Researcher: The target is a bacterial sugar phosphate isomerase/epimerase, possibly a single domain of it: MEAASYINQFQSKIVCFYFDCGNIMEYGWPDHWIKILGTRIAKVHIKEYSRKIAEKQGRGAGYGVKLLEGDVNWPAVMKALDDIGYNNWTTIEQPGGDSAEGLKDLYNRLTKIHAS

The starting nanobody is: QVQLQESGGGLVQAGGSLRLSCAASGSISPLDIMGWYRQAPGKQRELVAHSSIGGETYYADSVKGRFTISRDNAKNTVYLQMNSLKPEDTAVYYCNALEGISPFMMVMYWGQGTQVTVSS

Co-folded model of the target and the binder:
Amino acid sequence: MEAASYINQFQSKIVCFYFDCGNIMEYGWPDHWIKILGTRIAKVHIKEYSRKIAEKQGRGAGYGVKLLEGDVNWPAVMKALDDIGYNNWTTIEQPGGDSAEGLKDLYNRLTKIHAS
Amino acid sequence: QVQLQESGGGLVQAGGSLRLSCAASGSISPLDIMGWYRQAPGKQRELVAHSSIGGETYYADSVKGRFTISRDNAKNTVYLQMNSLKPEDTAVYYCNALEGISPFMMVMYWGQGTQVTVSS
């Protein structure tokens, strides 16, 4: 039920272009998967995940944390993206994107991620 | 799809000035945050300045008082006026933007970068 099962969840060629750093945490480590998928990755989705919370409260609860407050190794992810030559835009998922305060908070967290 | 295009980089002597521009194409609305990062060889990328659509600004301590960010929301363009330039300001400068598309979904865009070289 490993990588093949994960890929089947996306069910189309659009899926082959979309890599979600948070969703992959349920199946492994995002930096490892970036190396495996390589240039097949056309688009990257930045999302946090907490395995710690998921182990206690169920898989869905793991998505309820802000960037840098979960278990994704952002330095390793960013290095892996650099190594495969990814230089496209990204989509980001975090609560609070509908307010000036929420967008400012997100931008500050993304600054730390990209400085790593 | 939004694309960011930087211009205005170049070679300048210490004490001089440059003005960087970054135009966003492909969006009919002003972007929520636009800003500038820089990366010198062998160093980590760092935030230089950013400006929100509402006019709030931020500056890194290393550039406060020397650099001024401004934006023209009608043109979807951000500017960085760089005065009193020092050799340590030498870097590739990247335009960056954040767009909120829903309460939970945002998109971050990067430009290709423009070289700024400050000679002693």
């Amino acid at each position: 039920m490993e990588a093949a099962s994960y890929i089947n969840q996306f069910q189309s060629k659009i899926v082959c272009f979309y890599f979600d750093c948070g969703n992959i945490m349920e199946y492994g480590w995002p930096d490892h998967w970036i190396k495996i998928l390589g240039t097949r990755i056309a688009k990257v989705h930045i999302k946090e995940y907490s395995r710690k919370i998921a182990e206690k409260q169920g898989r869905g609860a793991g998505y309820g944390v802000k960037l840098l407050e979960g278990d994704v190794n952002w330095p390793a992810v960013m290095k892996a993206l650099d190594d495969i030559g990814y230089n496209n835009w990204t989509t980001i998922e975090q609560p609070g994107g509908d307010s000036a305060e929420g967008l400012k908070d997100l931008y500050n967290r993304l600054t730390k991620i990209h400085a790593s | 799809q939004v694309q960011l295009q930087e211009s205005g980089g170049g070679l300048v002597q210490a004490g001089g000035s440059l003005r960087l521009s970054c135009a966003a194409s492909g969006s009919i609305s002003p972007l929520d945050i636009m800003g500038w990062y820089r990366q010198a060889p062998g160093k980590q990328r760092e935030l230089v300045a950013h400006s929100s659509i509402g006019g709030e600004t931020y500056y890194a301590d290393s550039v406060k008082g020397r650099f001024t960010i401004s934006r023209d929301n009608a043109k979807n363009t951000v500017y960085l006026q760089m005065n009193s330039l020092k050799p340590e300001d030498t870097a590739v400068y990247y335009c960056n933007a954040l767009e909120g598309i829903s309460p939970f979904m945002m998109v971050m865009y990067w430009g290709q970068g423009t070289q700024v070289t400050v000679s002693s």

Which site are we considering?

Modeller: The target's Thr90–Glu93 strand, its flanking loops and the following helix. Numbering is sequential along each chain, without an antibody scheme. All structures and binding changes here are computed, not measured.

Researcher: How would binding shift if the binder took on Met108→Ala in CDR3?

Modeller: It would likely weaken. Alanine removes most of a flexible, hydrophobic side chain, but neither design has a reliable pose to explain the loss.

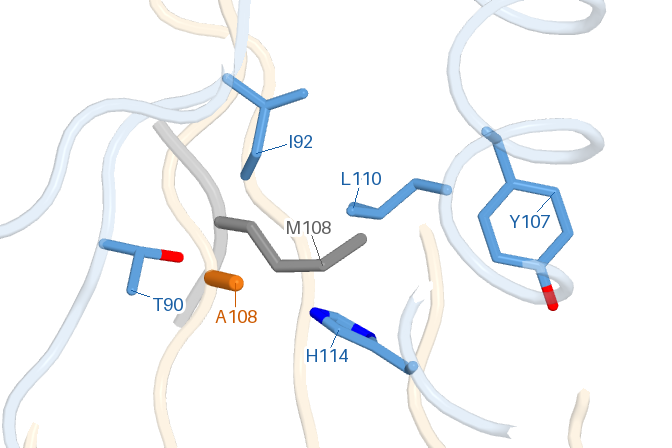
Met108→Ala, with the old side chain gray, the new one orange, and target Thr90, Ile92, Tyr107, Leu110 and His114 blue. In every panel, a dashed line is a polar contact in that particular model; the description keeps to bonds found in a majority of the models.

Researcher: Would Asn96→Val in CDR3 improve our hit?

Modeller: No, a predicted setback. A polar amide becomes a branched hydrocarbon that cannot hydrogen-bond, though its partners remain uncertain.

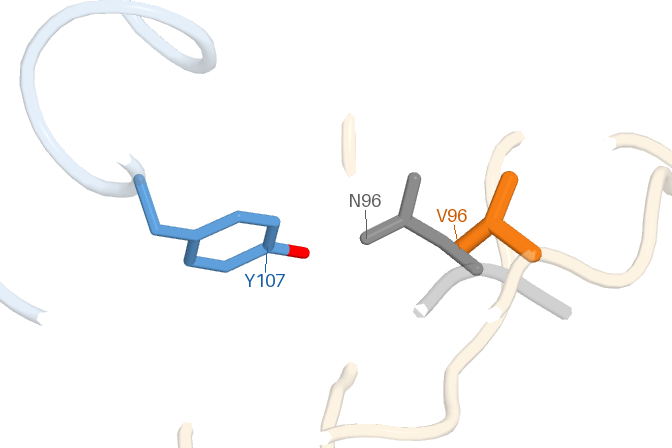
Asn96→Val with target Tyr107.

Researcher: Is the CDR1 variant Asp32→Trp a stronger binder?

Modeller: No, it is modelled as weaker. A small acid becomes a bulky aromatic, and without a dependable pose I cannot separate charge from size.

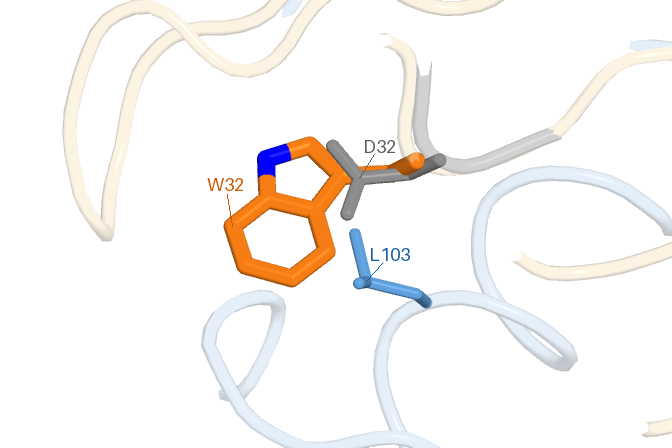
Asp32→Trp with target Leu103.

Researcher: Would Tyr109→Trp in CDR3 hurt how the binder sticks?

Modeller: Yes, it's predicted to hurt. The ring system grows and the hydroxyl goes, while the binder's placement stays unresolved.

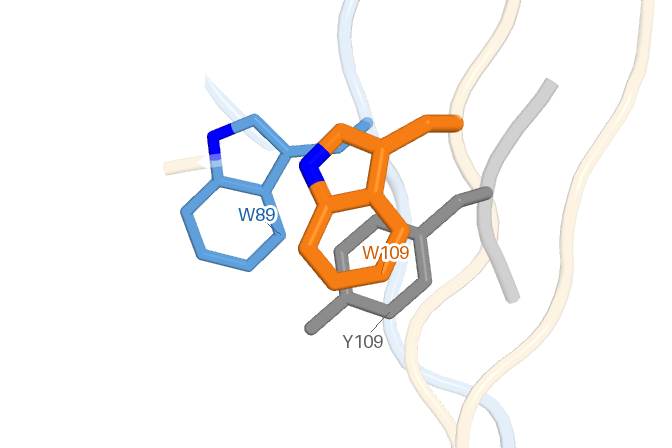
Tyr109→Trp with target Trp89.

Researcher: Does His50→Leu in CDR2 push affinity up or down?

Modeller: Down, by prediction. A polar ring gives way to an aliphatic chain, with no trustworthy contacts to interpret.

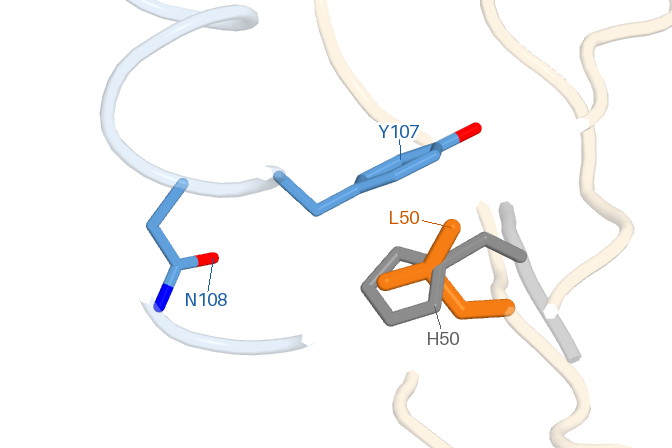
His50→Leu with target Tyr107 and Asn108.

Researcher: How would binding shift with Tyr109→Ile?

Modeller: It would likely weaken. Neither design docks convincingly, but since tryptophan also fares worse, this position may prefer a ring of tyrosine's size.

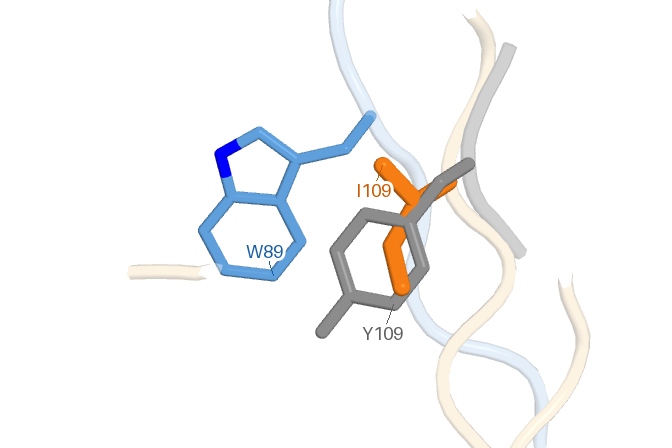
Tyr109→Ile with target Trp89.

Researcher: Would Ile33→Lys in CDR1 be an improvement?

Modeller: No, a computed setback. It puts a positive charge at a hydrophobic position, again without a settled pose. The starting design remains our baseline.

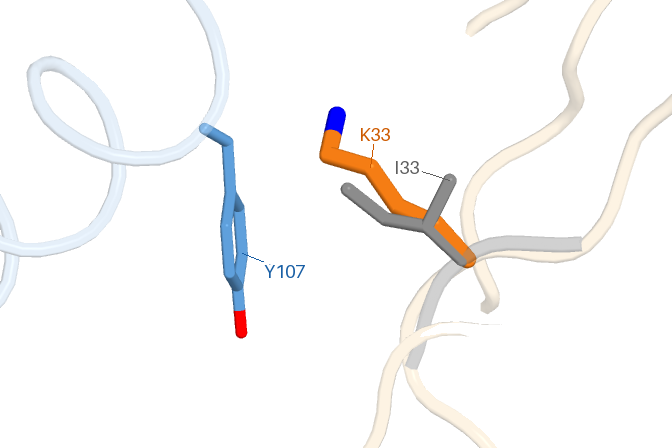
Ile33→Lys with target Tyr107, the old binder laid onto the new pose.

Researcher: Is the CDR3 variant Phe104→Met stronger than the baseline?

Modeller: Yes, it is predicted to be stronger, and a credible pose emerges. The binder's Met104 rests against target Gln94 and Pro95 and forms a backbone-to-backbone hydrogen bond with Gln94. A flexible chain may fit this loop better than a rigid ring. This becomes the baseline.

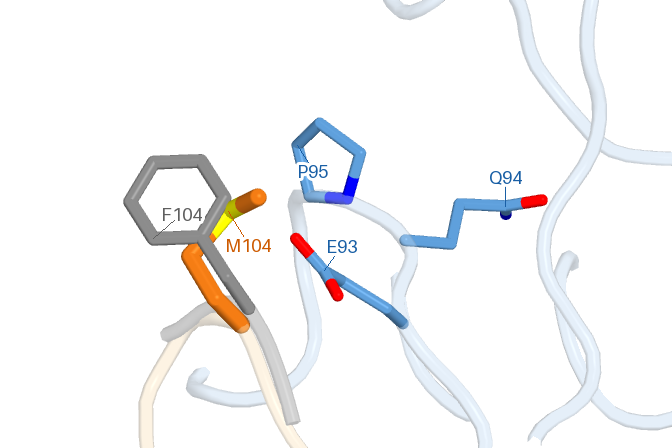
Phe104→Met with target Glu93, Gln94 and Pro95.

Researcher: Would Glu56→Asp/Gly100→Pro/Ser102→Ala, spanning CDR2 and CDR3, hurt binding?

Modeller: Yes, it's predicted to hurt badly, and the pose becomes uncertain. In the baseline, Glu56 forms a salt bridge with target Lys104, Gly100 grazes target Gly97 and Leu103, and Ser102 brushes that same glycine. Aspartate shortens the acid's reach, proline restricts the backbone and alanine removes a hydroxyl. Any could contribute.

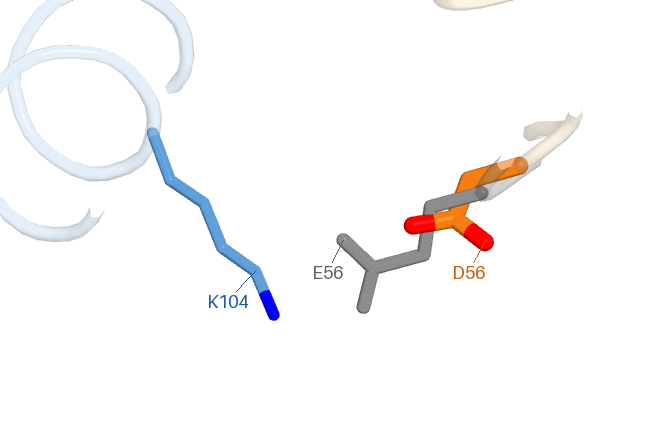
Glu56→Asp with target Lys104.

Researcher: Which way does Ser102→Glu alone push affinity?

Modeller: Sharply down in the model, with no reliable pose left. Serine only skims target Gly97, so that contact explains little. A longer, charged chain might be repelled by target Asp98, but that is conjecture.

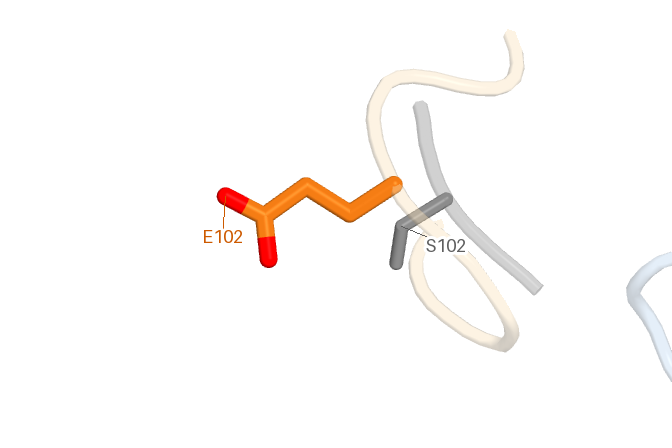
Ser102→Glu, with no target residue close enough to draw.

Researcher: How would binding respond to Asn96→Arg?

Modeller: It would probably weaken greatly. The baseline's Asn96 hydrogen-bonds to target Tyr107, whereas the variant cannot be placed with confidence. Since valine also loses, a compact polar side chain may fit best.

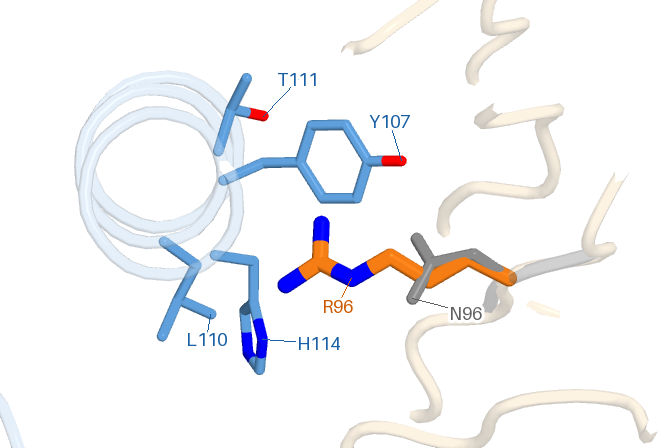
Asn96→Arg laid onto the earlier design's pose, with target Tyr107, Leu110, Thr111 and His114.

Researcher: Would trading the baseline for Ile33→Val improve our hit?

Modeller: No, a predicted setback. Isoleucine touches target Leu103 and Tyr107, while the shorter valine reaches only Tyr107. The binder also loses Asn96's hydrogen bond and the packing of Asp32 and Leu98 against target Leu103 and Leu106, respectively. New contacts from its Met108 and Trp110 apparently do not compensate.

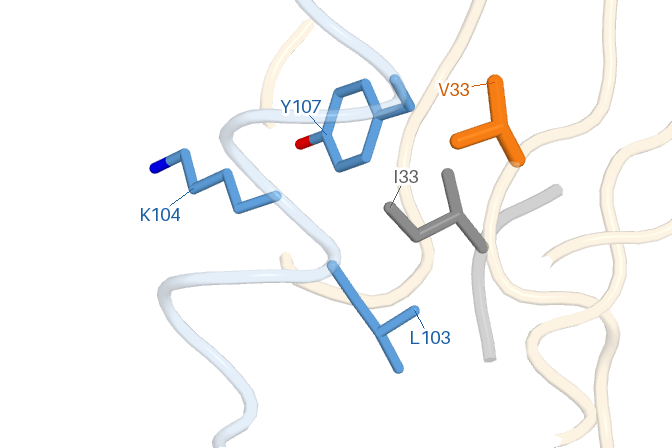
Ile33→Val with target Leu103, Lys104 and Tyr107.

Researcher: Is the CDR3 variant Met106→Ala a stronger binder?

Modeller: Yes, stronger by prediction. Methionine lies against target Gln94, Gly97, Leu103 and Leu106. Alanine gives that up but keeps the backbone hydrogen bond with target Ile92. The contacts alone do not explain the gain, though less bulk may let the backbones pair more comfortably. The baseline now carries Phe104→Met/Met106→Ala.

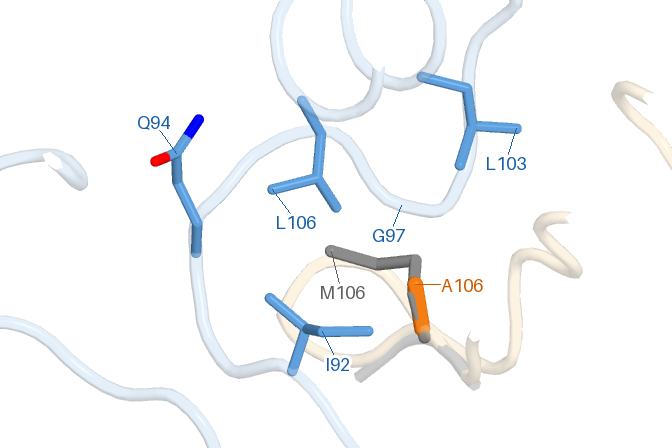
Met106→Ala with target Ile92, Gln94, Gly97, Leu103 and Leu106.

Researcher: Would Ile33→Tyr/Pro103→Gly/Met108→Ala, across CDR1 and CDR3, hurt how it sticks?

Modeller: No, it's expected to help, and it becomes the baseline. The binder's Tyr33 keeps contact with target Tyr107 but loses Leu103. Its Pro103 leans on target Asp98 and hydrogen-bonds to the backbone of Gly96 and Gly97, whereas the more flexible glycine bonds through its backbone to target Asp98 and Leu103. Binder Ala108 retains the backbone bond with target Thr90 while shedding methionine's packing against Tyr107 and Leu110.

In the framework, Arg45 gains a salt bridge with target Asp82, and Tyr37 moves its hydrogen bond from target Thr111 to His114. The binder loses Asn96's hydrogen bond and Glu56's packing against target Lys104, though that salt bridge survives. No single swap earns the credit. Met108→Ala alone sets the starting design back, so here it is either outweighed or better suited to its surroundings.

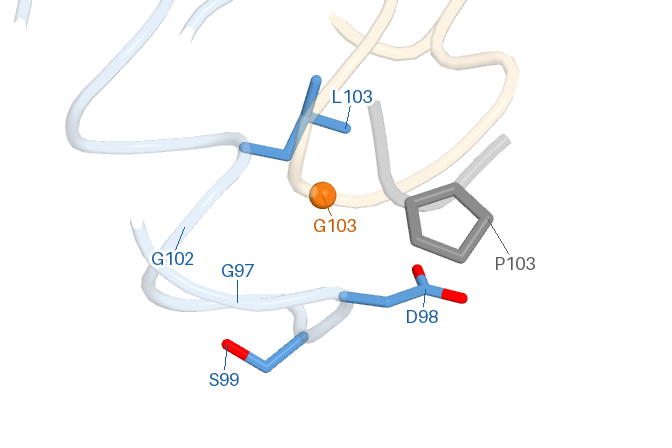
Pro103→Gly with target Gly97, Asp98, Ser99, Gly102 and Leu103, the old binder laid onto the new pose.

Researcher: Does Tyr109→Phe move affinity up or down?

Modeller: Neither direction, the model suggests. Both rings sit against target Trp89, so the hydroxyl seems dispensable. The baseline keeps tyrosine.

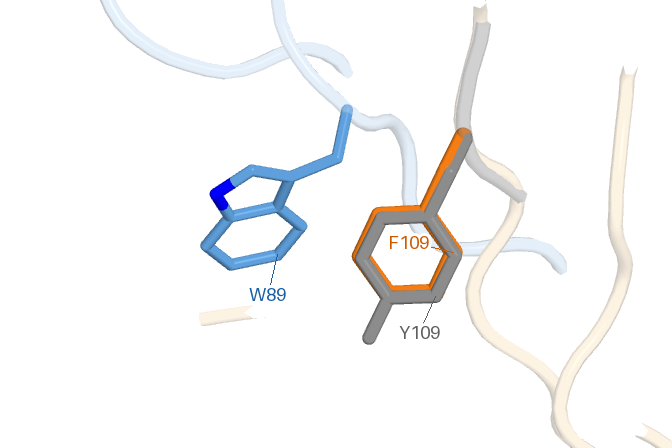
Tyr109→Phe with target Trp89.

Researcher: How would binding shift with Tyr33→Phe/Glu56→Pro/Tyr109→Met?

Modeller: It would likely weaken. Binder Phe33 touches target Leu103 and Lys104 as well as Tyr107, but Pro56 cannot form the salt bridge and only grazes that lysine. Binder Met109 scarcely reaches target Trp89, and Arg45 loses its hydrogen bond to the target's His114 backbone. These losses plausibly outweigh the added packing, although no swap is isolated.

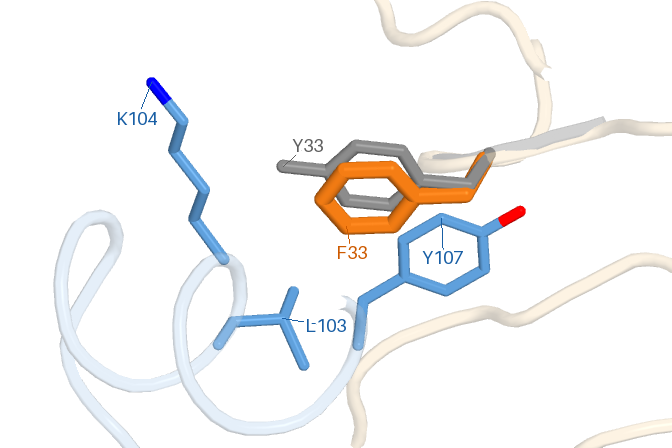
Tyr33→Phe with target Leu103, Lys104 and Tyr107.

Researcher: Which design comes out best overall?

Modeller: The one carrying Ile33→Tyr/Pro103→Gly/Phe104→Met/Met106→Ala/Met108→Ala. It has a confidently modelled interface and is predicted to bind far better than the start: QVQLQESGGGLVQAGGSLRLSCAASGSISPLDYMGWYRQAPGKQRELVAHSSIGGETYYADSVKGRFTISRDNAKNTVYLQMNSLKPEDTAVYYCNALEGISGMMAVAYWGQGTQVTVSS

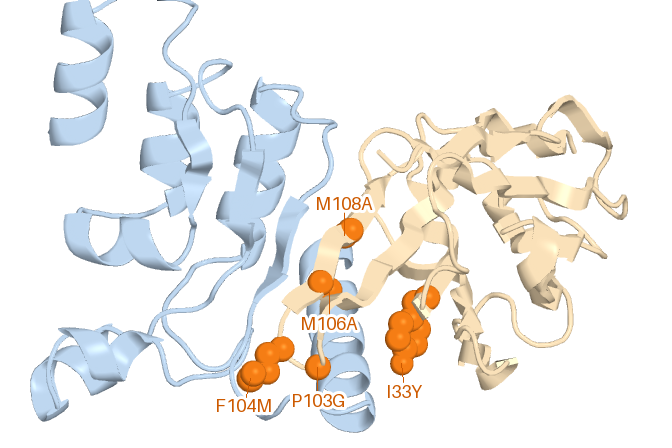
The final complex, with the target pale blue, the binder pale orange and side chains that differ from the start as orange spheres.

Researcher: What does this target want from a binder?

Modeller: The predictions favor a CDR3 that pairs backbone to backbone along the target's strand and adjoining loop, with binder positions 104, 106 and 108 meeting target Gln94, Ile92 and Thr90. Flexible methionine suits 104 and small alanine suits 106, while the binder's Tyr33, Gly103 and Ala108 are supported only as a group. Tyrosine or phenylalanine at binder 109 suits target Trp89.

Along the helix, the favored binder surrounds target Tyr107 with Tyr33, His50 and Leu98, and meets target His114 with framework Tyr37, Arg45 and Trp110. Its acidic Glu56 and basic Arg45 pair with target Lys104 and Asp82.

On the binder, the predictions argue most strongly against arginine at 96, glutamate at 102 and the Asp56/Pro100/Ala102 combination. They also disfavor lysine or valine at 33, tryptophan at 32, leucine at 50, valine at 96, and tryptophan or isoleucine at 109. Extra side-chain contacts alone do not guarantee better predicted binding.